# Antibody variants against a Bacillus cereus group glutaredoxin family protein

The starting design was an antibody Fv that sat mainly against two loops of a glutaredoxin family protein from the Bacillus cereus group.

Target: MKTVIVYTKNNCPECEKVKFNLQWLPPEVKESHTFEYRNIDENKTHAEDLDDMGYSSVPVTFIEGEEEERVVGFQMGELQDLFGI

Starting design: VH: QVQLVQSGAEVKKPGASVKVSCKAFGYTFYDDNIHWVRQAPGQGLEWVGWINPDTGRTRYAQKFQGRVTMTRDTSISTAYMELSRLRSDDTAVYYCARTEKRSRTRFESWGQGTMVTVSS VL: DIQMTQSPSSVSASVGDRVTIACQASQYIDLSFNWYQQRPGKAPQLLIYKVSNLESGVPSRFSGSGSGTDFTLTINSLQPEDFATYYCQQRYFGTATFGGGTKLEIK

In silico complex, binder last:
Amino acid sequence: MKTVIVYTKNNCPECEKVKFNLQWLPPEVKESHTFEYRNIDENKTHAEDLDDMGYSSVPVTFIEGEEEERVVGFQMGELQDLFGI
Amino acid sequence: QVQLVQSGAEVKKPGASVKVSCKAFGYTFYDDNIHWVRQAPGQGLEWVGWINPDTGRTRYAQKFQGRVTMTRDTSISTAYMELSRLRSDDTAVYYCARTEKRSRTRFESWGQGTMVTVSS
Amino acid sequence: DIQMTQSPSSVSASVGDRVTIACQASQYIDLSFNWYQQRPGKAPQLLIYKVSNLESGVPSRFSGSGSGTDFTLTINSLQPEDFATYYCQQRYFGTATFGGGTKLEIK
């Protein structure tokens, strides 16, 4: 069971596109992953952690422990690649 | 102390392949990605790609896609880069470098480099 | 691919001088930006990460600034050991691209 981390913020259309695409992942993918949404407006620790990775903007999506395979912004092909689909 | 030790210099003919090794010491090998960077004589640094030693997953610069293969053997803490269909402009020093788990953004440790010479 | 344009390609300077090196990304890269130093015959070494943070052991005469697309490395009061080649690097999409390098030579 792997954790998918998505950094988000309030009023973020690109973040909503990512969330929508993750909802439509194949059932077998969704069953093997936990999804964690980290809103940088709701928790400043999330903003600090994202900044440590070199980002001040969202969304940023990755599998925990595989941060160099991250997807910056909404990129459907790259999001599918995270899951091998 | 972290150390990356690379294999020795190679001389190859055009059309051949070369496989360079990078043995890691002083940290948990599968925790950190290994990047490969090359530098032609008198030229700048050029990123080749990375491998995740835990999963075996790779990402290559577009220029090398189809010619490079990165692998690893976790039992001996060693990463490999193989470049095929060599040509004279592949002559370079090839470095391995690691991105430390906490940061995952910067190349903190570098190997000593491996000179690969491609000549007819 | 994101291109990193580094200028100047070489600089002649004297010990004690102040030197500024520029690097420009072909697109926005946020703070995903580092500087490396390479002495002749040696592997590169990390100098500055995330635009302005000095790596452990790097003297305070080095500083970095910038954001987005335009970045600067400044060396105040140049020392003999600072004569080397400097490379900028972006890591925005998890890949890497280096600038062409700036060779800093003794005058």
């Amino acid at each position: 069971m792997k954790t998918v981390i998505v950094y988000t913020k309030n009023n973020c259309p690109e973040c909503e596109k990512v969330k929508f695409n993750l909802q439509w992942l194949p059932p077998e993918v969704k069953e093997s992953h936990t999804f964690e949404y980290r809103n940088i407006d709701e928790n400043k620790t999330h903003a600090e952690d994202l900044d440590d990775m070199g980002y001040s903007s969202v969304p940023v999506t990755f599998i925990e422990g595989e941060e160099e395979e991250r997807v910056v912004g909404f990129q459907m092909g790259e999001l599918q690649d995270l899951f091998g689909i | 102390q972290v150390q990356l030790v690379q294999s020795g210099a190679e001389v190859k003919k055009p059309g051949a392949s070369v496989k360079v090794s990078c043995k890691a010491f002083g940290y948990t090998f599968y925790d950190d990605n290994i990047h490969w960077v090359r530098q032609a004589p008198g030229q700048g640094l050029e990123w080749v790609g990375w491998i995740n030693p835990d999963t075996g997953r790779t990402r290559y610069a577009q220029k090398f896609q189809g010619r490079v293969t990165m692998t690893r053997d976790t039992s001996i803490s060693t990463a490999y880069m193989e470049l095929s269909r060599l040509r004279s402009d592949d002559t370079a020093v090839y470095y391995c470098a690691r991105t430390e788990k906490r940061s995952r953004t910067r190349f903190e440790s570098w190997g000593q480099g491996t000179m690969v010479t491609v000549s007819s | 691919d994101i291109q990193m344009t580094q200028s100047p390609s070489s600089v002649s300077a004297s010990v004690g001088d102040r030197v500024t090196i520029a690097c420009q990304a072909s697109q926005y890269i946020d703070l995903s930006f580092n500087w490396y130093q390479q002495r002749p015959g040696k592997a590169p070494q990390l100098l500055i990460y995330k635009v302005s943070n000095l790596e452990s052991g790097v003297p305070s005469r080095f500083s970095g600034s910038g954001s987005g697309t335009d970045f600067t490395l400044t060396i105040n009061s140049l020392q003999p050991e600072d004569f080397a080649t400097y490379y900028c690097q972006q890591r925005y999409f998890g890949t890497a691209t280096f600038g062409g390098g700036t060779k800093l030579e003794i005058k």

The light chain met the target from Asp51 to Ser57 and around Arg70 and Val72, while the heavy chain chiefly faced the target's acidic Glu67, Glu68 and Glu69. Numbering is sequential along each chain. All structures and outcomes here were computed, not measured in a lab. Each trial was compared with the baseline, the best design up to that point.

## Trial 1: light-chain Gly94Lys

Light-chain Gly94, which only grazed target Glu68 and Arg70, became lysine. Carrying Gly94Lys, the antibody was predicted to bind more strongly, and it became the baseline. Lys94 lay against target Glu69 and formed a salt bridge with target Glu78, which probably outweighed a lost hydrogen bond from heavy-chain Asn33.

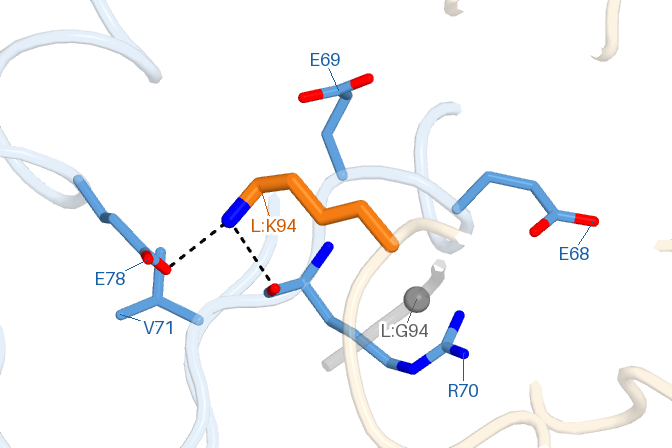
Light-chain Gly94Lys, old residue gray and new orange, with target Glu68, Glu69, Arg70 and Glu78 in blue. These views use one predicted model apiece and draw its polar contacts as dashes; the text counts only contacts that most of the models share.

## Trial 2: heavy-chain Ser103Arg

Arginine replaced heavy-chain Ser103, which brushed target Asp52 and Met53. Modelled binding was essentially unaffected, and the baseline stood. Arg103 only skimmed Asp52, so the added charge apparently found no firm partner.

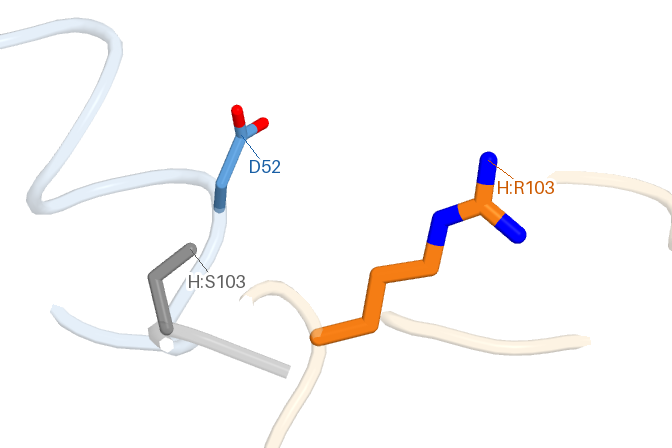
Heavy-chain Ser103Arg near target Asp52, with the old binder laid onto the new pose.

## Trial 3: heavy-chain Arg102Asn, light-chain Asp30Phe

Heavy-chain Arg102 had no stable contact, while light-chain Asp30 touched target Tyr55 and hydrogen-bonded to target Ser56. Predicted affinity with both replaced was severely compromised. The variant could not be placed reliably. Phenylalanine cannot make aspartate's hydrogen bonds, a plausible cause, though this trial did not separate the changes.

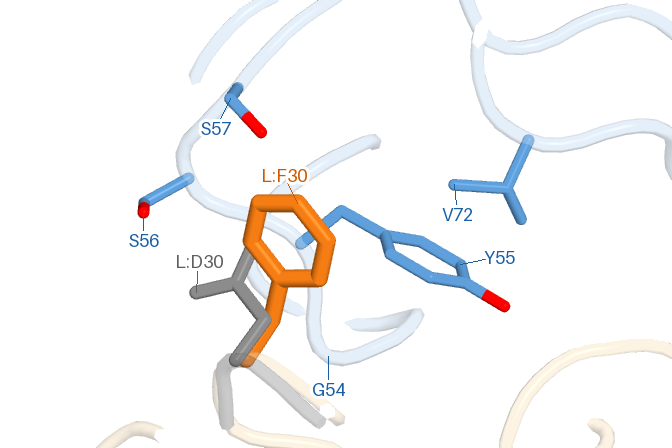
Light-chain Asp30Phe near target Tyr55, Ser56 and Ser57, with the variant laid onto the earlier pose.

## Trial 4: light-chain Phe93Asp

Light-chain Phe93, whose ring rested on target Val72, became aspartate. With this change, the antibody was expected to bind much like the baseline, which was retained. The ring contact went, but a backbone hydrogen bond to target Arg70 survived, and the heavy chain traded one salt bridge for another. The ring therefore seemed dispensable.

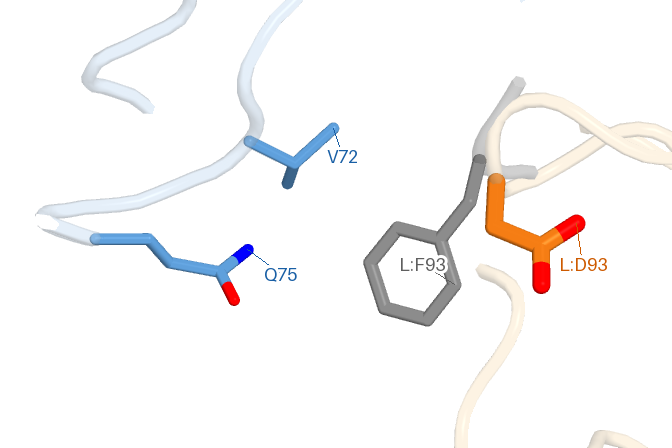
Light-chain Phe93Asp with target Val72 and Gln75.

## Trial 5: heavy-chain Asn33Thr and Arg104Phe

In the baseline, heavy-chain Asn33 lay against target Glu68, and heavy-chain Arg104 grazed target Met53. With both changes, predicted binding improved, and the pair was carried forward. Thr33 hydrogen-bonded to Glu68 as heavy-chain His35 and Thr99 ceased to, and Phe104 settled among target Met53, Tyr55, Glu67 and Arg70. The new bond, the broader packing or both may have helped.

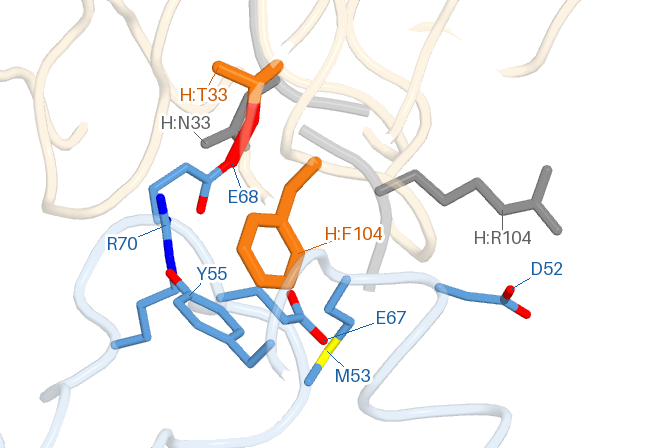
Heavy-chain Asn33Thr and Arg104Phe with target Met53, Tyr55, Glu67, Glu68 and Arg70.

## Trial 6: light-chain Asp30Ser

Serine replaced light-chain Asp30, which hydrogen-bonded to target Ser56 and Ser57. Computed affinity fell sharply. The antibody adopted a different pose, with Ser30 bonded to target Glu66, suggesting that a short hydroxyl side chain could not hold the original loop.

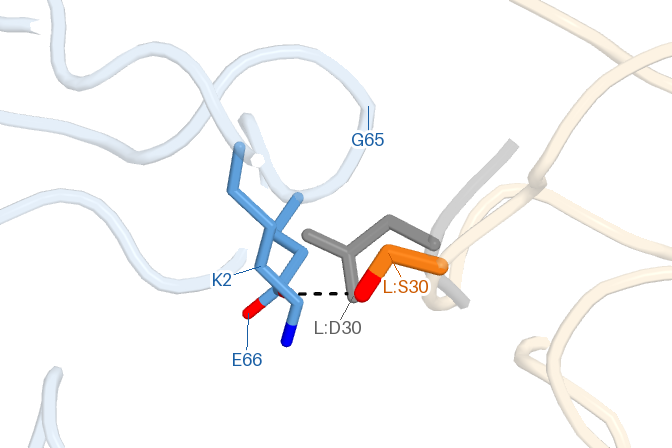
Light-chain Asp30Ser near target Lys2, Gly65 and Glu66, with the old binder laid onto the new pose.

## Trial 7: heavy-chain Asn52Lys

Heavy-chain Asn52 hydrogen-bonded to target Glu68 and the backbone of target Gly65. Carrying Asn52Lys, the antibody was predicted to be a weaker binder. Lysine kept the Gly65 bond, but neither it nor heavy-chain Thr33 bonded to Glu68. Fit apparently mattered more here than complementary charge.

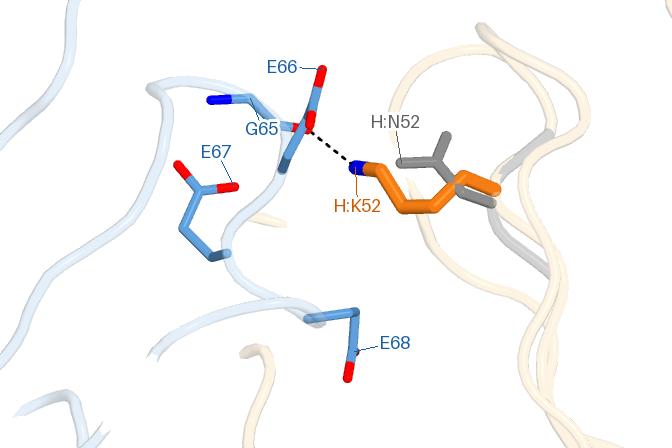
Heavy-chain Asn52Lys with target Gly65 through Glu68.

## Trial 8: heavy-chain Arg102Glu

Heavy-chain Arg102, now just brushing target Met53, became glutamate. Modelled binding suffered. Glu102 had no lasting contact, so direct interactions explained little; reversing a positive charge near an acidic surface may have been the cost.

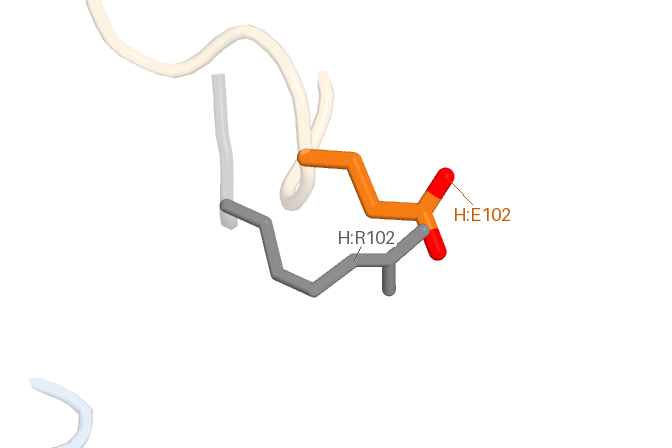
Heavy-chain Arg102Glu, with no target residue close enough to draw.

## Trial 9: heavy-chain Asn52Asp, light-chain Tyr92Arg

Heavy-chain Asn52 linked target Gly65 and Glu68, and light-chain Tyr92 lay against target Tyr55 and Val72. Predicted affinity for the double change was compromised. Asp52 made neither hydrogen bond, while Arg92 retained Val72 and a backbone bond to Tyr55 but lost the Tyr55 packing. Either loss could have been responsible.

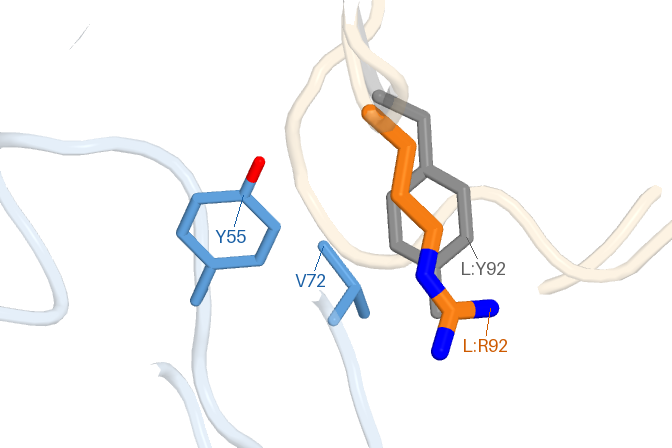
Light-chain Tyr92Arg with target Tyr55 and Val72.

## Trial 10: heavy-chain Arg106Tyr

Heavy-chain Arg106 had no consistent contact with the target. With tyrosine there, the antibody was expected to bind more strongly, and it became the baseline. Tyr106 only grazed target Asp52, but heavy-chain Arg59 gained packing against target Glu69, and heavy-chain Arg102 reached target Gly65. The benefit was perhaps indirect, through repositioned loops.

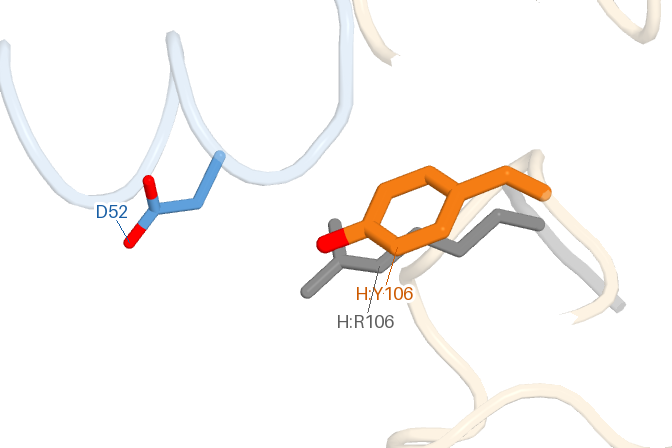
Heavy-chain Arg106Tyr with target Asp52.

## Trial 11: heavy-chain Arg59Ser and Arg102Leu

Heavy-chain Arg59 and Arg102 formed salt bridges with target Glu69 and Glu67, respectively. With both replaced, predicted binding suffered greatly. Ser59 lost contact, Leu102 merely brushed target Asp52 and Met53, and heavy-chain Asn52 lost its hydrogen bonds. Removing the charges probably loosened the hold on the acidic loop, though each change's share was unknown.

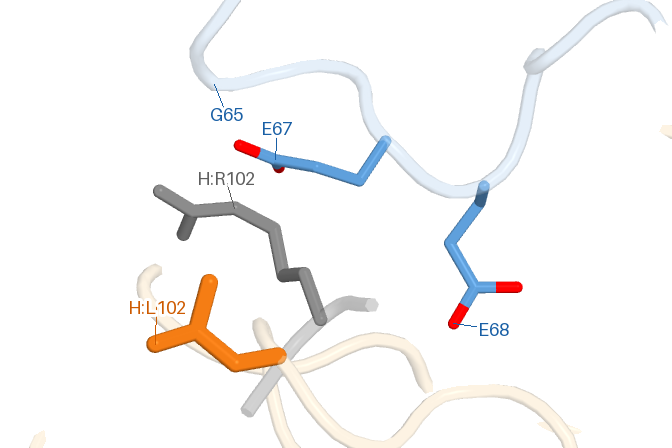
Heavy-chain Arg102Leu with target Gly65, Glu67 and Glu68.

## Trial 12: heavy-chain Arg57Lys, light-chain Tyr92Phe

Heavy-chain Arg57 rested on target Glu69, and light-chain Tyr92 on target Tyr55 and Val72. Computed affinity for the pair of changes was about unaltered, and neither was kept. Both replacements preserved those contacts, and Lys57 added a salt bridge to target Glu66. The hydroxyl of Tyr92 appeared unnecessary.

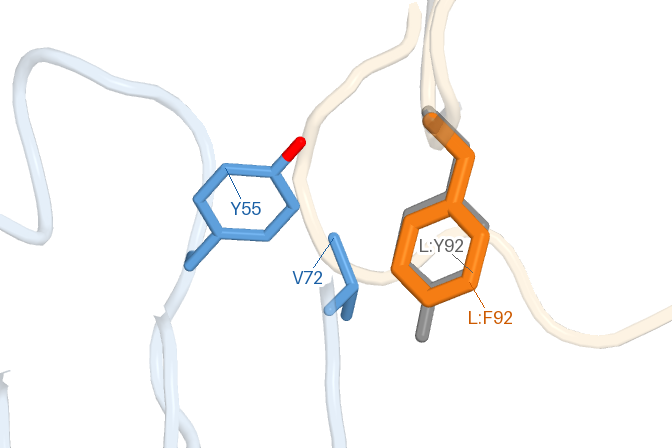
Light-chain Tyr92Phe with target Tyr55 and Val72.

## Trial 13: light-chain Phe93Trp

Light-chain Phe93 touched target Val72 and bonded through its backbone to target Arg70. Carrying Phe93Trp, the antibody was predicted to bind more weakly. Tryptophan also reached target Gln75 and Glu78, but both it and light-chain Lys94 lost their hydrogen bonds to Arg70. The larger ring may have displaced the antibody loop.

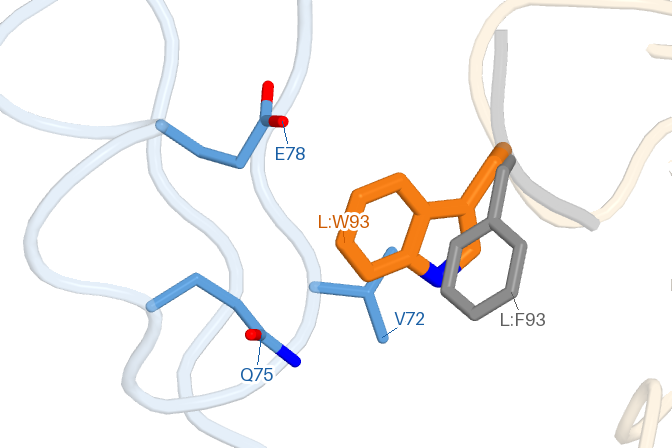
Light-chain Phe93Trp with target Val72, Gln75 and Glu78.

## Trial 14: light-chain Asp30Asn

Asparagine replaced light-chain Asp30, which bonded to the backbone and side chain of target Ser56. Modelled binding deteriorated badly, and no dependable pose emerged. Since the two residues are nearly the same size, the charged carboxylate, with both oxygens accepting hydrogen bonds, was probably what mattered.

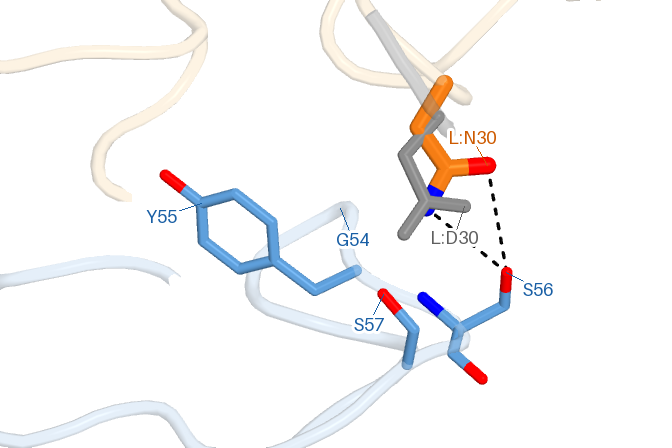
Light-chain Asp30Asn with target Gly54 through Ser57.

## Trial 15: light-chain Tyr92Lys

Light-chain Tyr92, seated against target Tyr55 and Val72, became lysine. Predicted affinity was heavily compromised. Lys92 kept the backbone bond to Tyr55 but packed against neither residue, and heavy-chain Thr33 and Asn52 lost their bonds to target Glu68. A flexible, charged chain seemed a poor substitute for a flat ring.

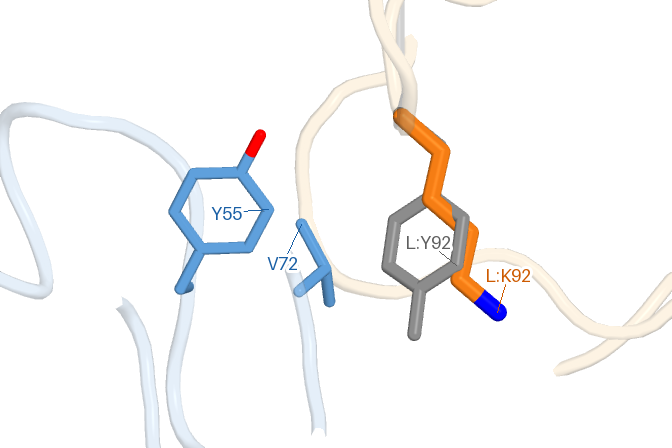
Light-chain Tyr92Lys with target Tyr55 and Val72.

## Trial 16: light-chain Tyr92Arg

Arginine, this time as the sole change, replaced light-chain Tyr92 beside target Tyr55 and Val72. Carrying it, the antibody was expected to be a far weaker binder. Arg92 kept only the backbone bond, and heavy-chain Arg59 and Arg102 also lost contacts. This again pointed to a need for aromatic packing.

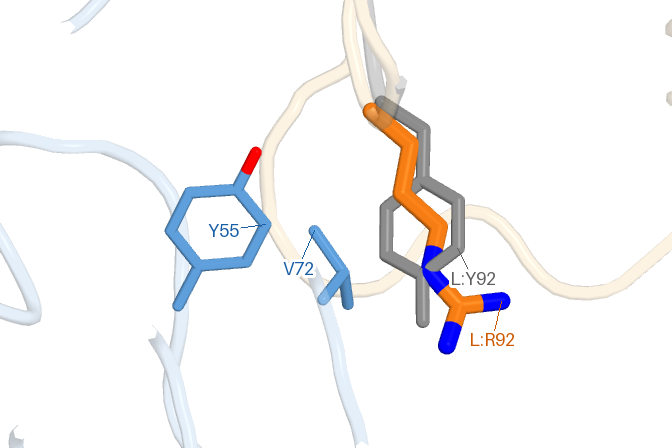
Light-chain Tyr92Arg beside target Tyr55 and Val72.

## The final design and what the target favors

The best design came from trial 10 and combined light-chain Gly94Lys with heavy-chain Asn33Thr, Arg104Phe and Arg106Tyr. It was predicted to bind far better than the start, with a confidently modelled interface.

Final design: VH: QVQLVQSGAEVKKPGASVKVSCKAFGYTFYDDTIHWVRQAPGQGLEWVGWINPDTGRTRYAQKFQGRVTMTRDTSISTAYMELSRLRSDDTAVYYCARTEKRSFTYFESWGQGTMVTVSS VL: DIQMTQSPSSVSASVGDRVTIACQASQYIDLSFNWYQQRPGKAPQLLIYKVSNLESGVPSRFSGSGSGTDFTLTINSLQPEDFATYYCQQRYFKTATFGGGTKLEIK

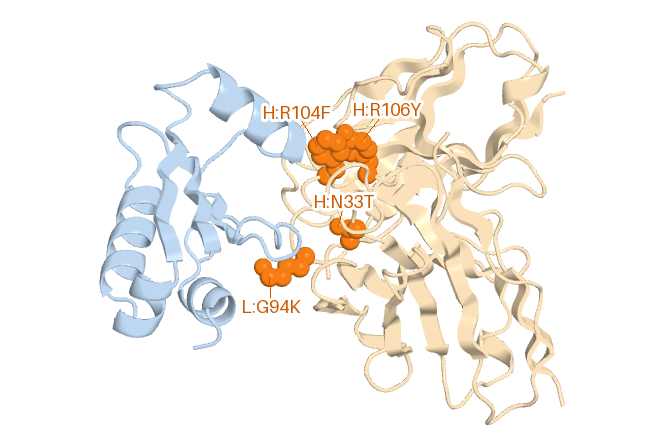
The final complex, target pale blue and antibody pale orange, with side chains that differ from the start as orange spheres.

On the light chain, the predictions favored aspartate at 30 for hydrogen bonds to target Ser56, an aromatic ring at 92 against target Tyr55 and Val72, and lysine at 94 to pair with target Glu78.

On the heavy chain, they favored compact, neutral hydrogen-bonding residues, Thr33 and Asn52, at target Glu68, with Arg59 and Arg102 meeting the target glutamates on either side. Aromatic residues suited heavy-chain 104 and 106, although positions 33, 59 and 104 were only changed in pairs.

The predictions argued against replacing light-chain Asp30, even with asparagine, and against a basic residue at light-chain 92, tryptophan at light-chain 93 or glutamate at heavy-chain 102. Acidic as this site was, they rewarded positive charge only in the right places: arginine added nothing at heavy-chain 103, and lysine was best avoided at heavy-chain 52.